Student: The target is a bacterial DUF960 domain-containing protein: MFDDQKFLTRGVENEIPSWLINLMWHIVLTMEVEGKDCLQVFTLTKTPTGQHIIHEQEQPPYRYELDVPCDDAIDAKVFVIDDLTHSTMLLAEEY

The starting nanobody, numbered sequentially like the target, is: QVQLQESGGGLVQPGGSLRLSCAASGSLSDLWIMGWYRQAPGKQREQVATITIGGSTKYADSVKGRFTISRDNAKNTVYLQMNSLKPEDTAVYYCNAFDPYDDSNGGTSWGQGTQVTVSS

Structure prediction before any mutation:
Amino acid sequence: MFDDQKFLTRGVENEIPSWLINLMWHIVLTMEVEGKDCLQVFTLTKTPTGQHIIHEQEQPPYRYELDVPCDDAIDAKVFVIDDLTHSTMLLAEEY
Amino acid sequence: QVQLQESGGGLVQPGGSLRLSCAASGSLSDLWIMGWYRQAPGKQREQVATITIGGSTKYADSVKGRFTISRDNAKNTVYLQMNSLKPEDTAVYYCNAFDPYDDSNGGTSWGQGTQVTVSS
């Protein structure tokens, strides 16, 4: 799961910095869990020093948090969805 | 894309120690997350330890208190100190790195792996 072709929506491409897109894919690729949910949820929050990232899935419950320094942090909610043939990253508002 | 070369694997008795090294082809200051993963025959690859560019670490429950991940930026090398080794630690150990500004494979790079065998 999440090991096939990857797609982005136009909204993600326009709003999310490339480094953050790459980081979210990396987090999904390297997450350690007994099973990956088809829906991965990212909550992105600006902090005084950079970007706060919360990554979650519902079943089984999993939560990971990361802070990284940067000067182009954003506030957004992003989904990564796997449909068994490909994965798509999209803004939550696009769902 | 950064190239990663692991070393330090081998055969060791239970209770023994090994130190794995992962040399990167570029500066570690470009690698925001590095880690060690392992895969035993017939099992899925699992995370062992990760370290961020800021020095924050995370460990699998099965290795906490026995393994330590560290970075040496001057040598462009990440280490995994493995103490109190058990037969269950037998696996191929892979180094992994993330460069947020490298678009190949979403910025993710893997080493070729080094074998660790814990056996009497």
């Amino acid at each position: 799961m999440f090991d096939d072709q990857k797609f982005l929506t136009r909204g993600v491409e326009n709003e999310i910095p490339s480094w953050l897109i790459n980081l979210m894919w990396h987090i999904v690729l390297t997450m350690e869990v007994e099973g990956k949910d088809c829906l991965q949820v990212f909550t992105l929050t600006k902090t005084p020093t950079g970007q706060h990232i919360i990554h979650e899935q519902e079943q089984p419950p999993y939560r990971y948090e990361l802070d990284v320094p940067c000067d182009d942090a954003i506030d957004a909610k992003v989904f990564v969805i796997d449909d068994l043939t490909h994965s798509t990253m999209l803004l939550a508002e696009e769902y | 894309q950064v190239q990663l070369q692991e070393s330090g694997g081998g055969l060791v008795q239970p209770g023994g120690s090994l130190r794995l090294s992962c040399a990167a082809s570029g500066s570690l200051s470009d690698l925001w997350i590095m880690g060690w993963y392992r895969q035993a025959p017939g099992k899925q690859r699992e995370q062992v330890a990760t370290i961020t560019i800021g020095g924050s670490t995370k460990y699998a429950d099965s290795v906490k208190g026995r393994f330590t991940i560290s970075r040496d930026n001057a040598k462009n090398t990440v280490y995994l100190q493995m103490n109190s080794l058990k037969p269950e630690d037998t696996a191929v150990y892979y180094c992994n790195a993330f460069d947020p500004y490298d678009d190949s494979n979403g910025g993710t790079s893997w080493g070729q792996g080094t074998q660790v065998t814990v056996s009497s």

Tutor: All structures and binding effects here are computed predictions, not measurements.

Student: Can Phe98 to Ser in the binder be regarded as beneficial for engaging the target?

Tutor: No, it is predicted to be detrimental relative to the starting design, our first reference. Phe98, in CDR3, rests against Asn22, Leu23 and His26 of a target helix. Small, polar serine probably cannot cover that surface, and the mutant has no reliable placement.

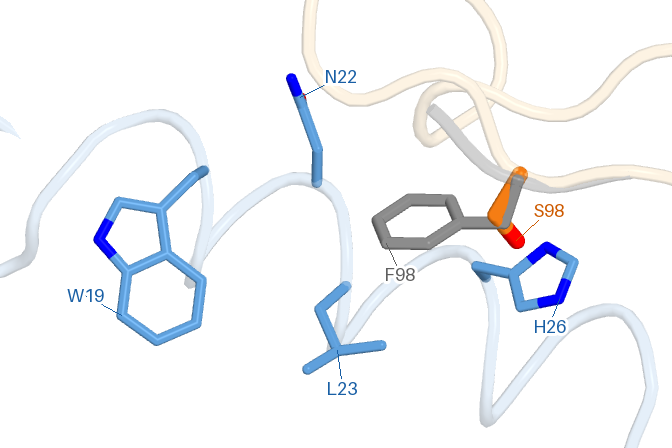
Phe98 to Ser, overlaid on the reference pose near target Trp19, Asn22, Leu23 and His26, with the old side chain gray, the new orange and target residues blue. The close-ups each come from a single predicted structure, whose polar contacts are dashed; some don't hold up in repeat predictions, and the text doesn't count them.

Student: If the binder carried Thr108 to His, would binding get stronger?

Tutor: No, it is expected to weaken instead. Thr108 in CDR3 hydrogen-bonds to target His26 and lies against Leu29. A bulkier ring may not fit there, though the mutant's pose is too uncertain to tell.

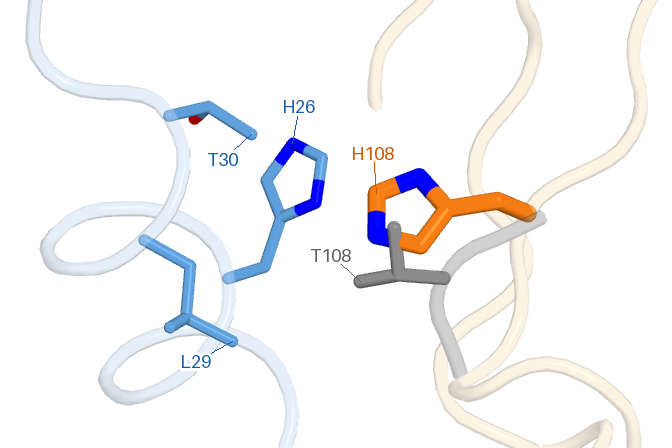
Thr108 to His, with target His26, Leu29 and Thr30.

Student: Does Ile33 to Val reduce affinity?

Tutor: No, it leaves predicted affinity about as it is. Ile33 in CDR1 only grazes target Leu23, His26 and Leu66, while valine grazes just His26. Such light contacts apparently contribute little in this pose.

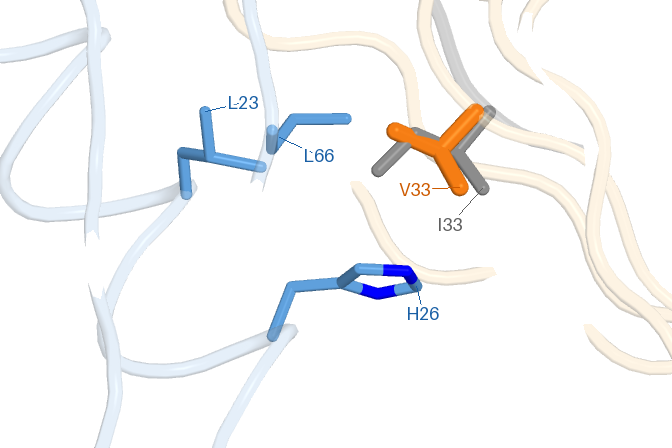
Ile33 to Val, with target Leu23, His26 and Leu66.

Student: Is the Asp103 to Gly mutant a poorer binder than the reference?

Tutor: No, it is modelled as roughly equivalent. Asp103 in CDR3 hydrogen-bonds to target Ser18 and Asn22. Glycine has no side chain, so those bonds seem dispensable, although its pose is uncertain.

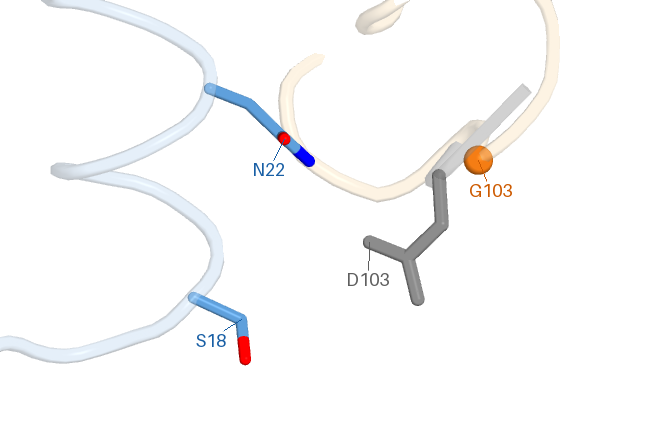
Asp103 to Gly, with target Ser18 and Asn22.

Student: Are Thr52 to Ile and Lys58 to Ser together beneficial?

Tutor: No, the pair is predicted to be inconsequential. Within CDR2, Thr52 makes no lasting target contact, while Lys58 leans on target Tyr64. The mutant cannot be placed reliably, and the mutations could be individually neutral or cancel out.

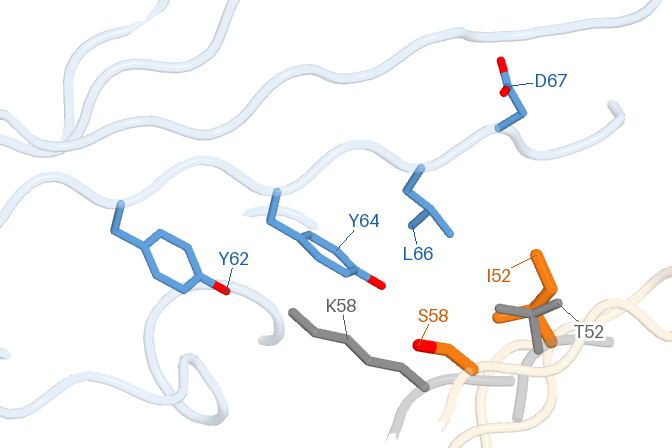
Thr52 to Ile and Lys58 to Ser, with target Tyr62, Tyr64, Leu66 and Asp67.

Student: With Pro100 to Ala, would binding get stronger?

Tutor: No, computed binding weakens. Pro100 in CDR3 sits against target Trp19, and its backbone hydrogen-bonds to Asn22. The mutant's placement is unclear, but alanine offers less surface and more flexibility, which could loosen both interactions.

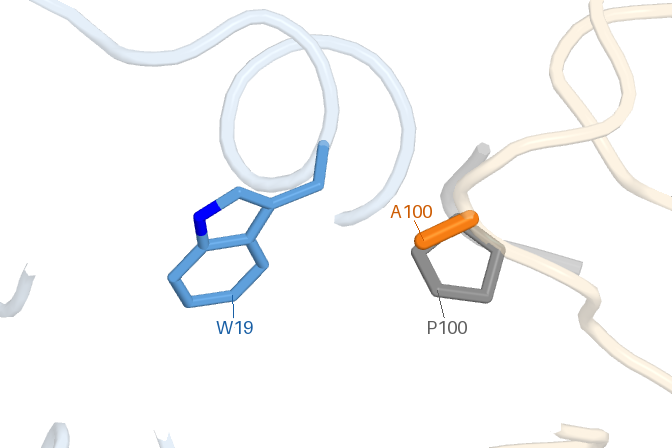
Pro100 to Ala, with target Trp19.

Student: Does Phe98 to Gln reduce affinity?

Tutor: Yes, it reduces predicted affinity, and no dependable pose emerges. Glutamine is longer than serine, yet its polar amide is probably a poor substitute for an aromatic ring against target Asn22, Leu23 and His26.

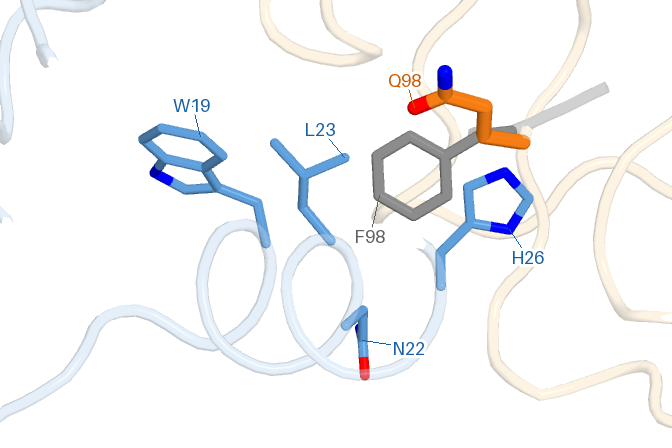
Phe98 to Gln, with target Trp19, Asn22, Leu23 and His26.

Student: Is the mutant combining Ile33 to Val and Ala97 to Ile a poorer binder?

Tutor: Yes, it is predicted to be poorer, with an unresolved pose. Ala97 in CDR3 just brushes target His26. Since Val33 alone changes little in this reference, suspicion falls on the added bulk at 97, or on the combination.

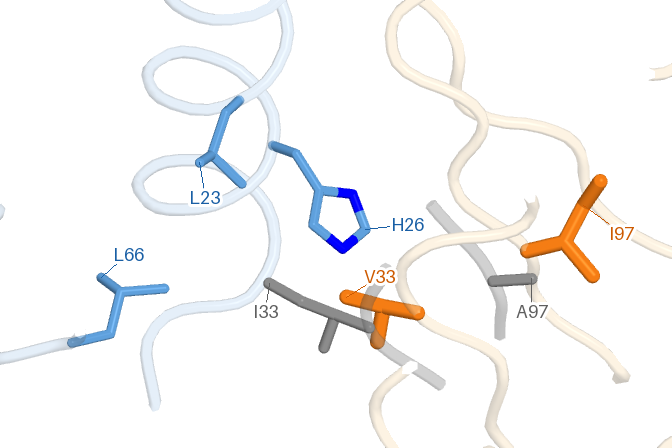
Ile33 to Val and Ala97 to Ile, with target Leu23, His26 and Leu66.

Student: Can Asn96 to Arg be regarded as beneficial?

Tutor: No, it is computed to be detrimental. Asn96, at the base of CDR3, lightly touches target His26 and Thr30. A long, charged arginine may be hard to accommodate there, but no trustworthy pose confirms this.

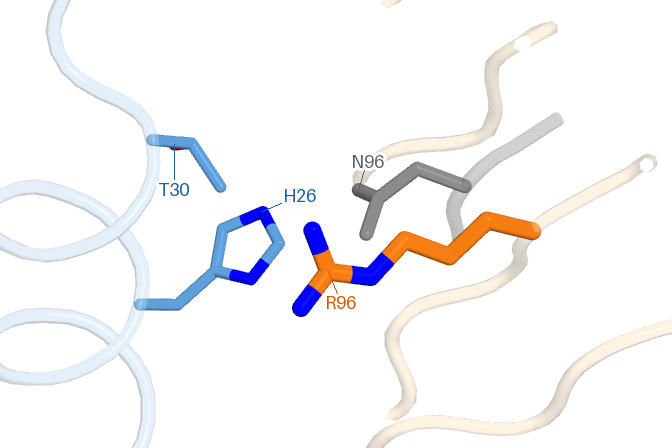
Asn96 to Arg, with target His26 and Thr30.

Student: If the binder carried Phe98 to Gly, would binding get stronger?

Tutor: No, it is expected to weaken, and the placement is doubtful. Glycine leaves no side chain to meet target Asn22, Leu23 and His26. With serine and glutamine also losing ground, the likely common cause is the missing hydrophobic ring.

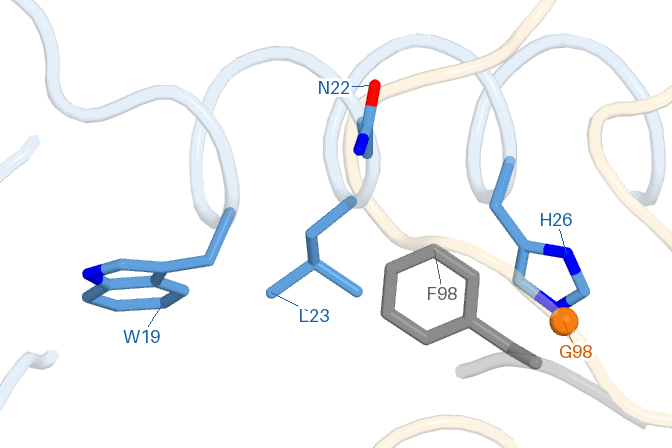
Phe98 to Gly, overlaid on the reference pose near target Trp19, Asn22, Leu23 and His26.

Student: Do Asp102 to Glu and Asp103 to Tyr together reduce affinity?

Tutor: Yes, they reduce predicted affinity. In CDR3, Asp102 skims target Asn22, and Asp103 bonds to Ser18 and Asn22. Glycine is tolerated at 103, so added bulk seems likelier to matter than lost bonds. The pose is uncertain, and neither mutation can be singled out.

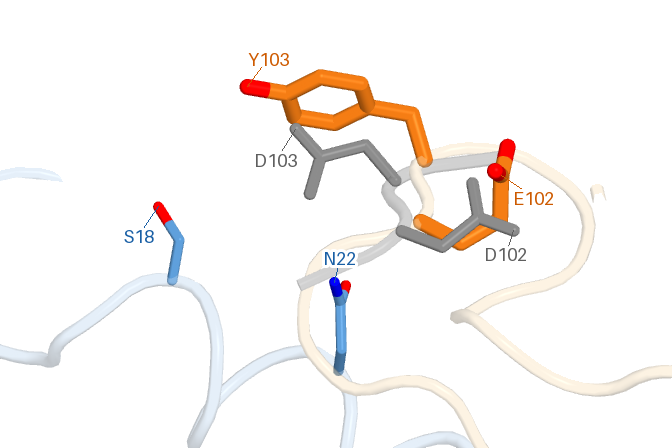
Asp102 to Glu and Asp103 to Tyr, with target Ser18 and Asn22.

Student: Is the Thr52 to Ala mutant a poorer binder than the reference?

Tutor: No, it is predicted to be a far better binder, and becomes the reference. Where threonine has no steady contact, alanine nestles against Leu66 on a target strand, and the pose shifts. Binder Ile33 now presses on target Leu23, Ile53 on Val68, and Ser56 on Leu66.

Student: Does the shift cost anything?

Tutor: Binder Tyr37 leaves target Thr30, and the hydrogen bonds from Asp103 to Asn22 and Thr108 to His26 disappear. I infer that a small, unbranched side chain lets CDR2 approach the strand, and that the new hydrophobic packing outweighs those losses.

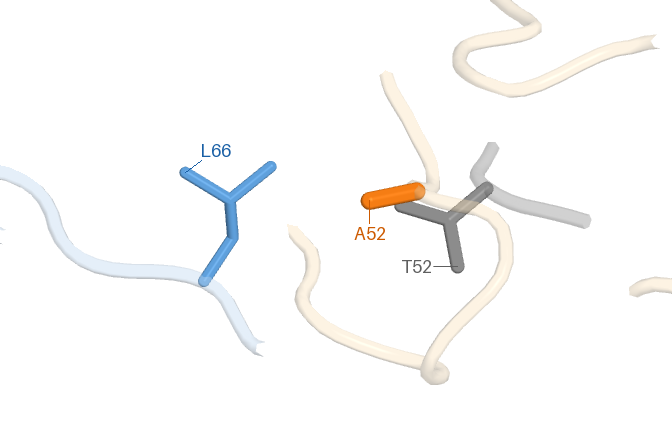
Thr52 to Ala, with target Leu66.

Student: Can Tyr101 to Arg be regarded as beneficial?

Tutor: No, it is modelled as inconsequential, so tyrosine stays. Both side chains lie against target Trp19 from CDR3, arginine plausibly using its long stem and flat tip. Binder Ser56 gains a hydrogen bond to the backbone of target Glu65, without evident benefit.

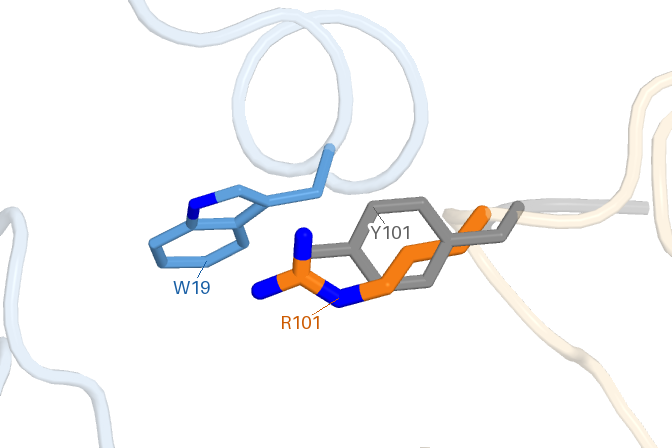
Tyr101 to Arg, with target Trp19.

Student: With Ile53 to Leu and Lys58 to Ser, would binding get stronger?

Tutor: No, predicted binding weakens greatly, and the pose becomes unreliable. In this reference, Ile53 meets target Val68, while Lys58 hydrogen-bonds to Tyr62 and lies along Tyr64. Leucine branches differently and serine is much shorter, so either could unsettle CDR2 on the strand.

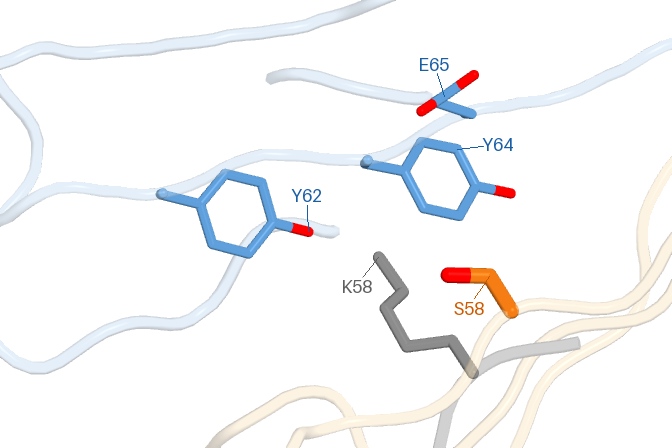
Lys58 to Ser, with target Tyr62, Tyr64 and Glu65.

Student: Do Ser56 to Ala and Asn105 to Asp together reduce affinity?

Tutor: No, they raise predicted affinity, and both enter the reference. Ala56 keeps serine's contact with target Leu66 but gives up its hydrogen bond to the Asp67 backbone. Framework Gln47 also loses a backbone hydrogen bond to target Glu32. Residue 105, in CDR3, has no stable contact either way. A methyl group may suit Leu66, but the contacts do not establish which mutation helps.

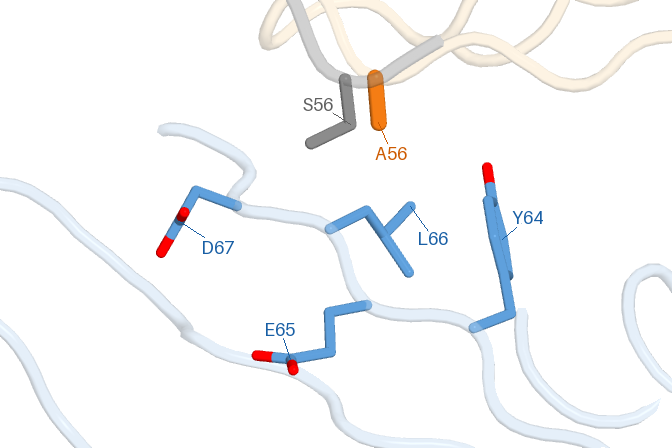
Ser56 to Ala, with target Tyr64, Glu65, Leu66 and Asp67.

Student: On this new reference, is the Tyr101 to Arg mutant a poorer binder?

Tutor: No, it is predicted to be about equivalent and is not kept. Arginine again takes over tyrosine's contact with target Trp19, and binder Ile53 additionally reaches target Pro69. Either large side chain seems adequate at 101.

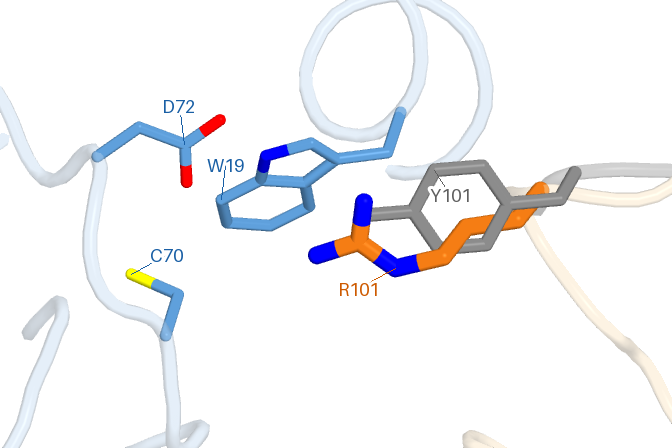
Tyr101 to Arg, with target Trp19, Cys70 and Asp72.

Student: Can Ile33 to Val be regarded as beneficial here?

Tutor: No, it is predicted to be strongly detrimental. Ile33 now sits firmly against target Leu23 and His26, and valine, one carbon shorter, keeps only His26. The mutation is neutral in the starting design, so the shifted pose appears to make reaching Leu23 important.

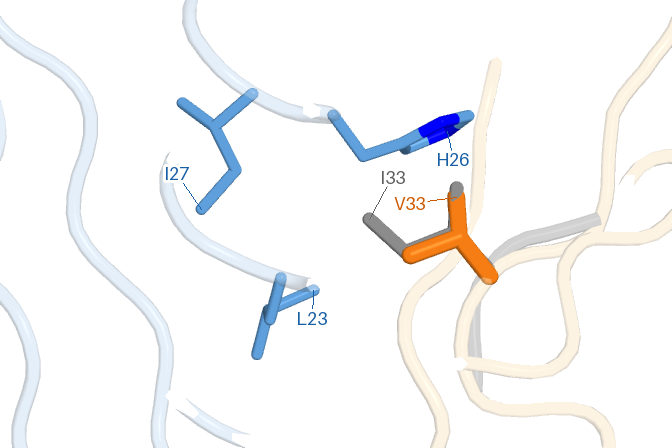
Ile33 to Val, with target Leu23, His26 and Ile27.

Student: If the binder carried Gly54 to Lys, would binding get stronger?

Tutor: No, computed binding becomes much weaker. Gly54 in CDR2 grazes target Asp67. Lysine reaches target Pro69, but Ile53 loses Val68 and Ala56 loses Leu66. In the binder's framework, Tyr37 regains target Thr30 and Gln47 its backbone bond to Glu32, while Glu46 comes near that same negatively charged Glu32. The long side chain seems to lever CDR2 off the strand.

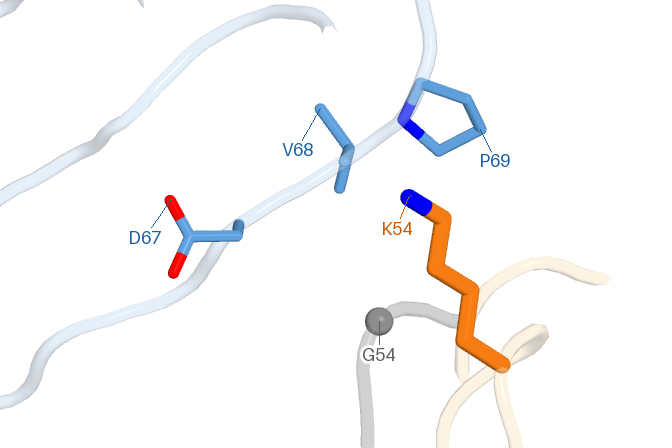
Gly54 to Lys, with target Asp67, Val68 and Pro69.

Student: Does Trp32 to Ile in the binder reduce affinity?

Tutor: No, it greatly raises predicted affinity, and the mutation is kept. In CDR1, tryptophan contacts target Trp19 and Val68, whereas isoleucine fits against Leu23 and Val68. Binder Gly54 also gains a backbone-to-backbone hydrogen bond with target Asp67. The compact side chain probably fits better between helix and strand, letting CDR2 close in.

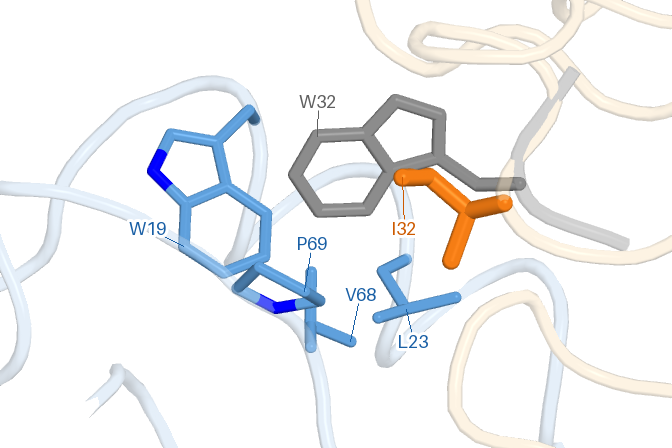
Trp32 to Ile, with target Trp19, Leu23, Val68 and Pro69.

Student: Which design is best overall?

Tutor: This last one, combining Trp32 to Ile, Thr52 to Ala, Ser56 to Ala and Asn105 to Asp. It has a confidently modelled interface and is predicted to bind far better than the start.

Its sequence is: QVQLQESGGGLVQPGGSLRLSCAASGSLSDLIIMGWYRQAPGKQREQVATIAIGGATKYADSVKGRFTISRDNAKNTVYLQMNSLKPEDTAVYYCNAFDPYDDSDGGTSWGQGTQVTVSS

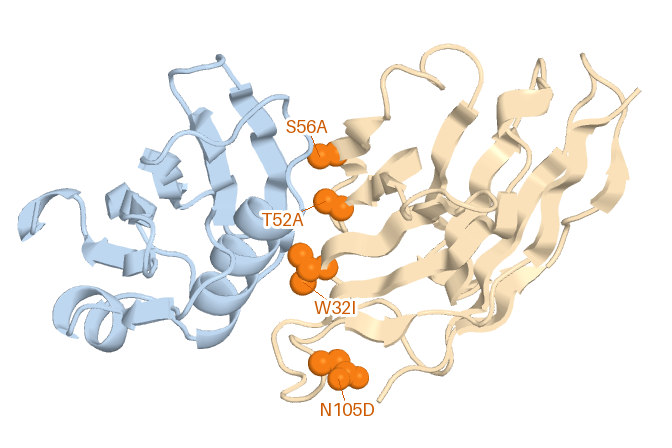
The whole final complex, with the target pale blue, the binder pale orange and side chains that differ from the start as orange spheres.

Student: What does this target want from a binder?

Tutor: The predictions favor close hydrophobic packing across its helix and strand. On the helix, they favor aromatic Phe98 against target Asn22, Leu23 and His26, with Pro100 and a large residue at 101, tyrosine or arginine, on target Trp19. Binder Ile32 bridges target Leu23 and Val68, and Ile33 needs its full length to reach Leu23.

Along the strand, they favor small residues: Ala52 and Ala56 against target Leu66, and Gly54 bonding to the Asp67 backbone. Binder Ile53 on target Val68 and Lys58 on Tyr62 and Tyr64 are worth retaining, though their separate contributions are unresolved.

They argue against small or polar replacements for Phe98, alanine at 100, valine at 33 and lysine at 54, and, from the starting pose, against bulkier residues at 96 and 108. Here, a snug fit appears to matter more than preserving every hydrogen bond.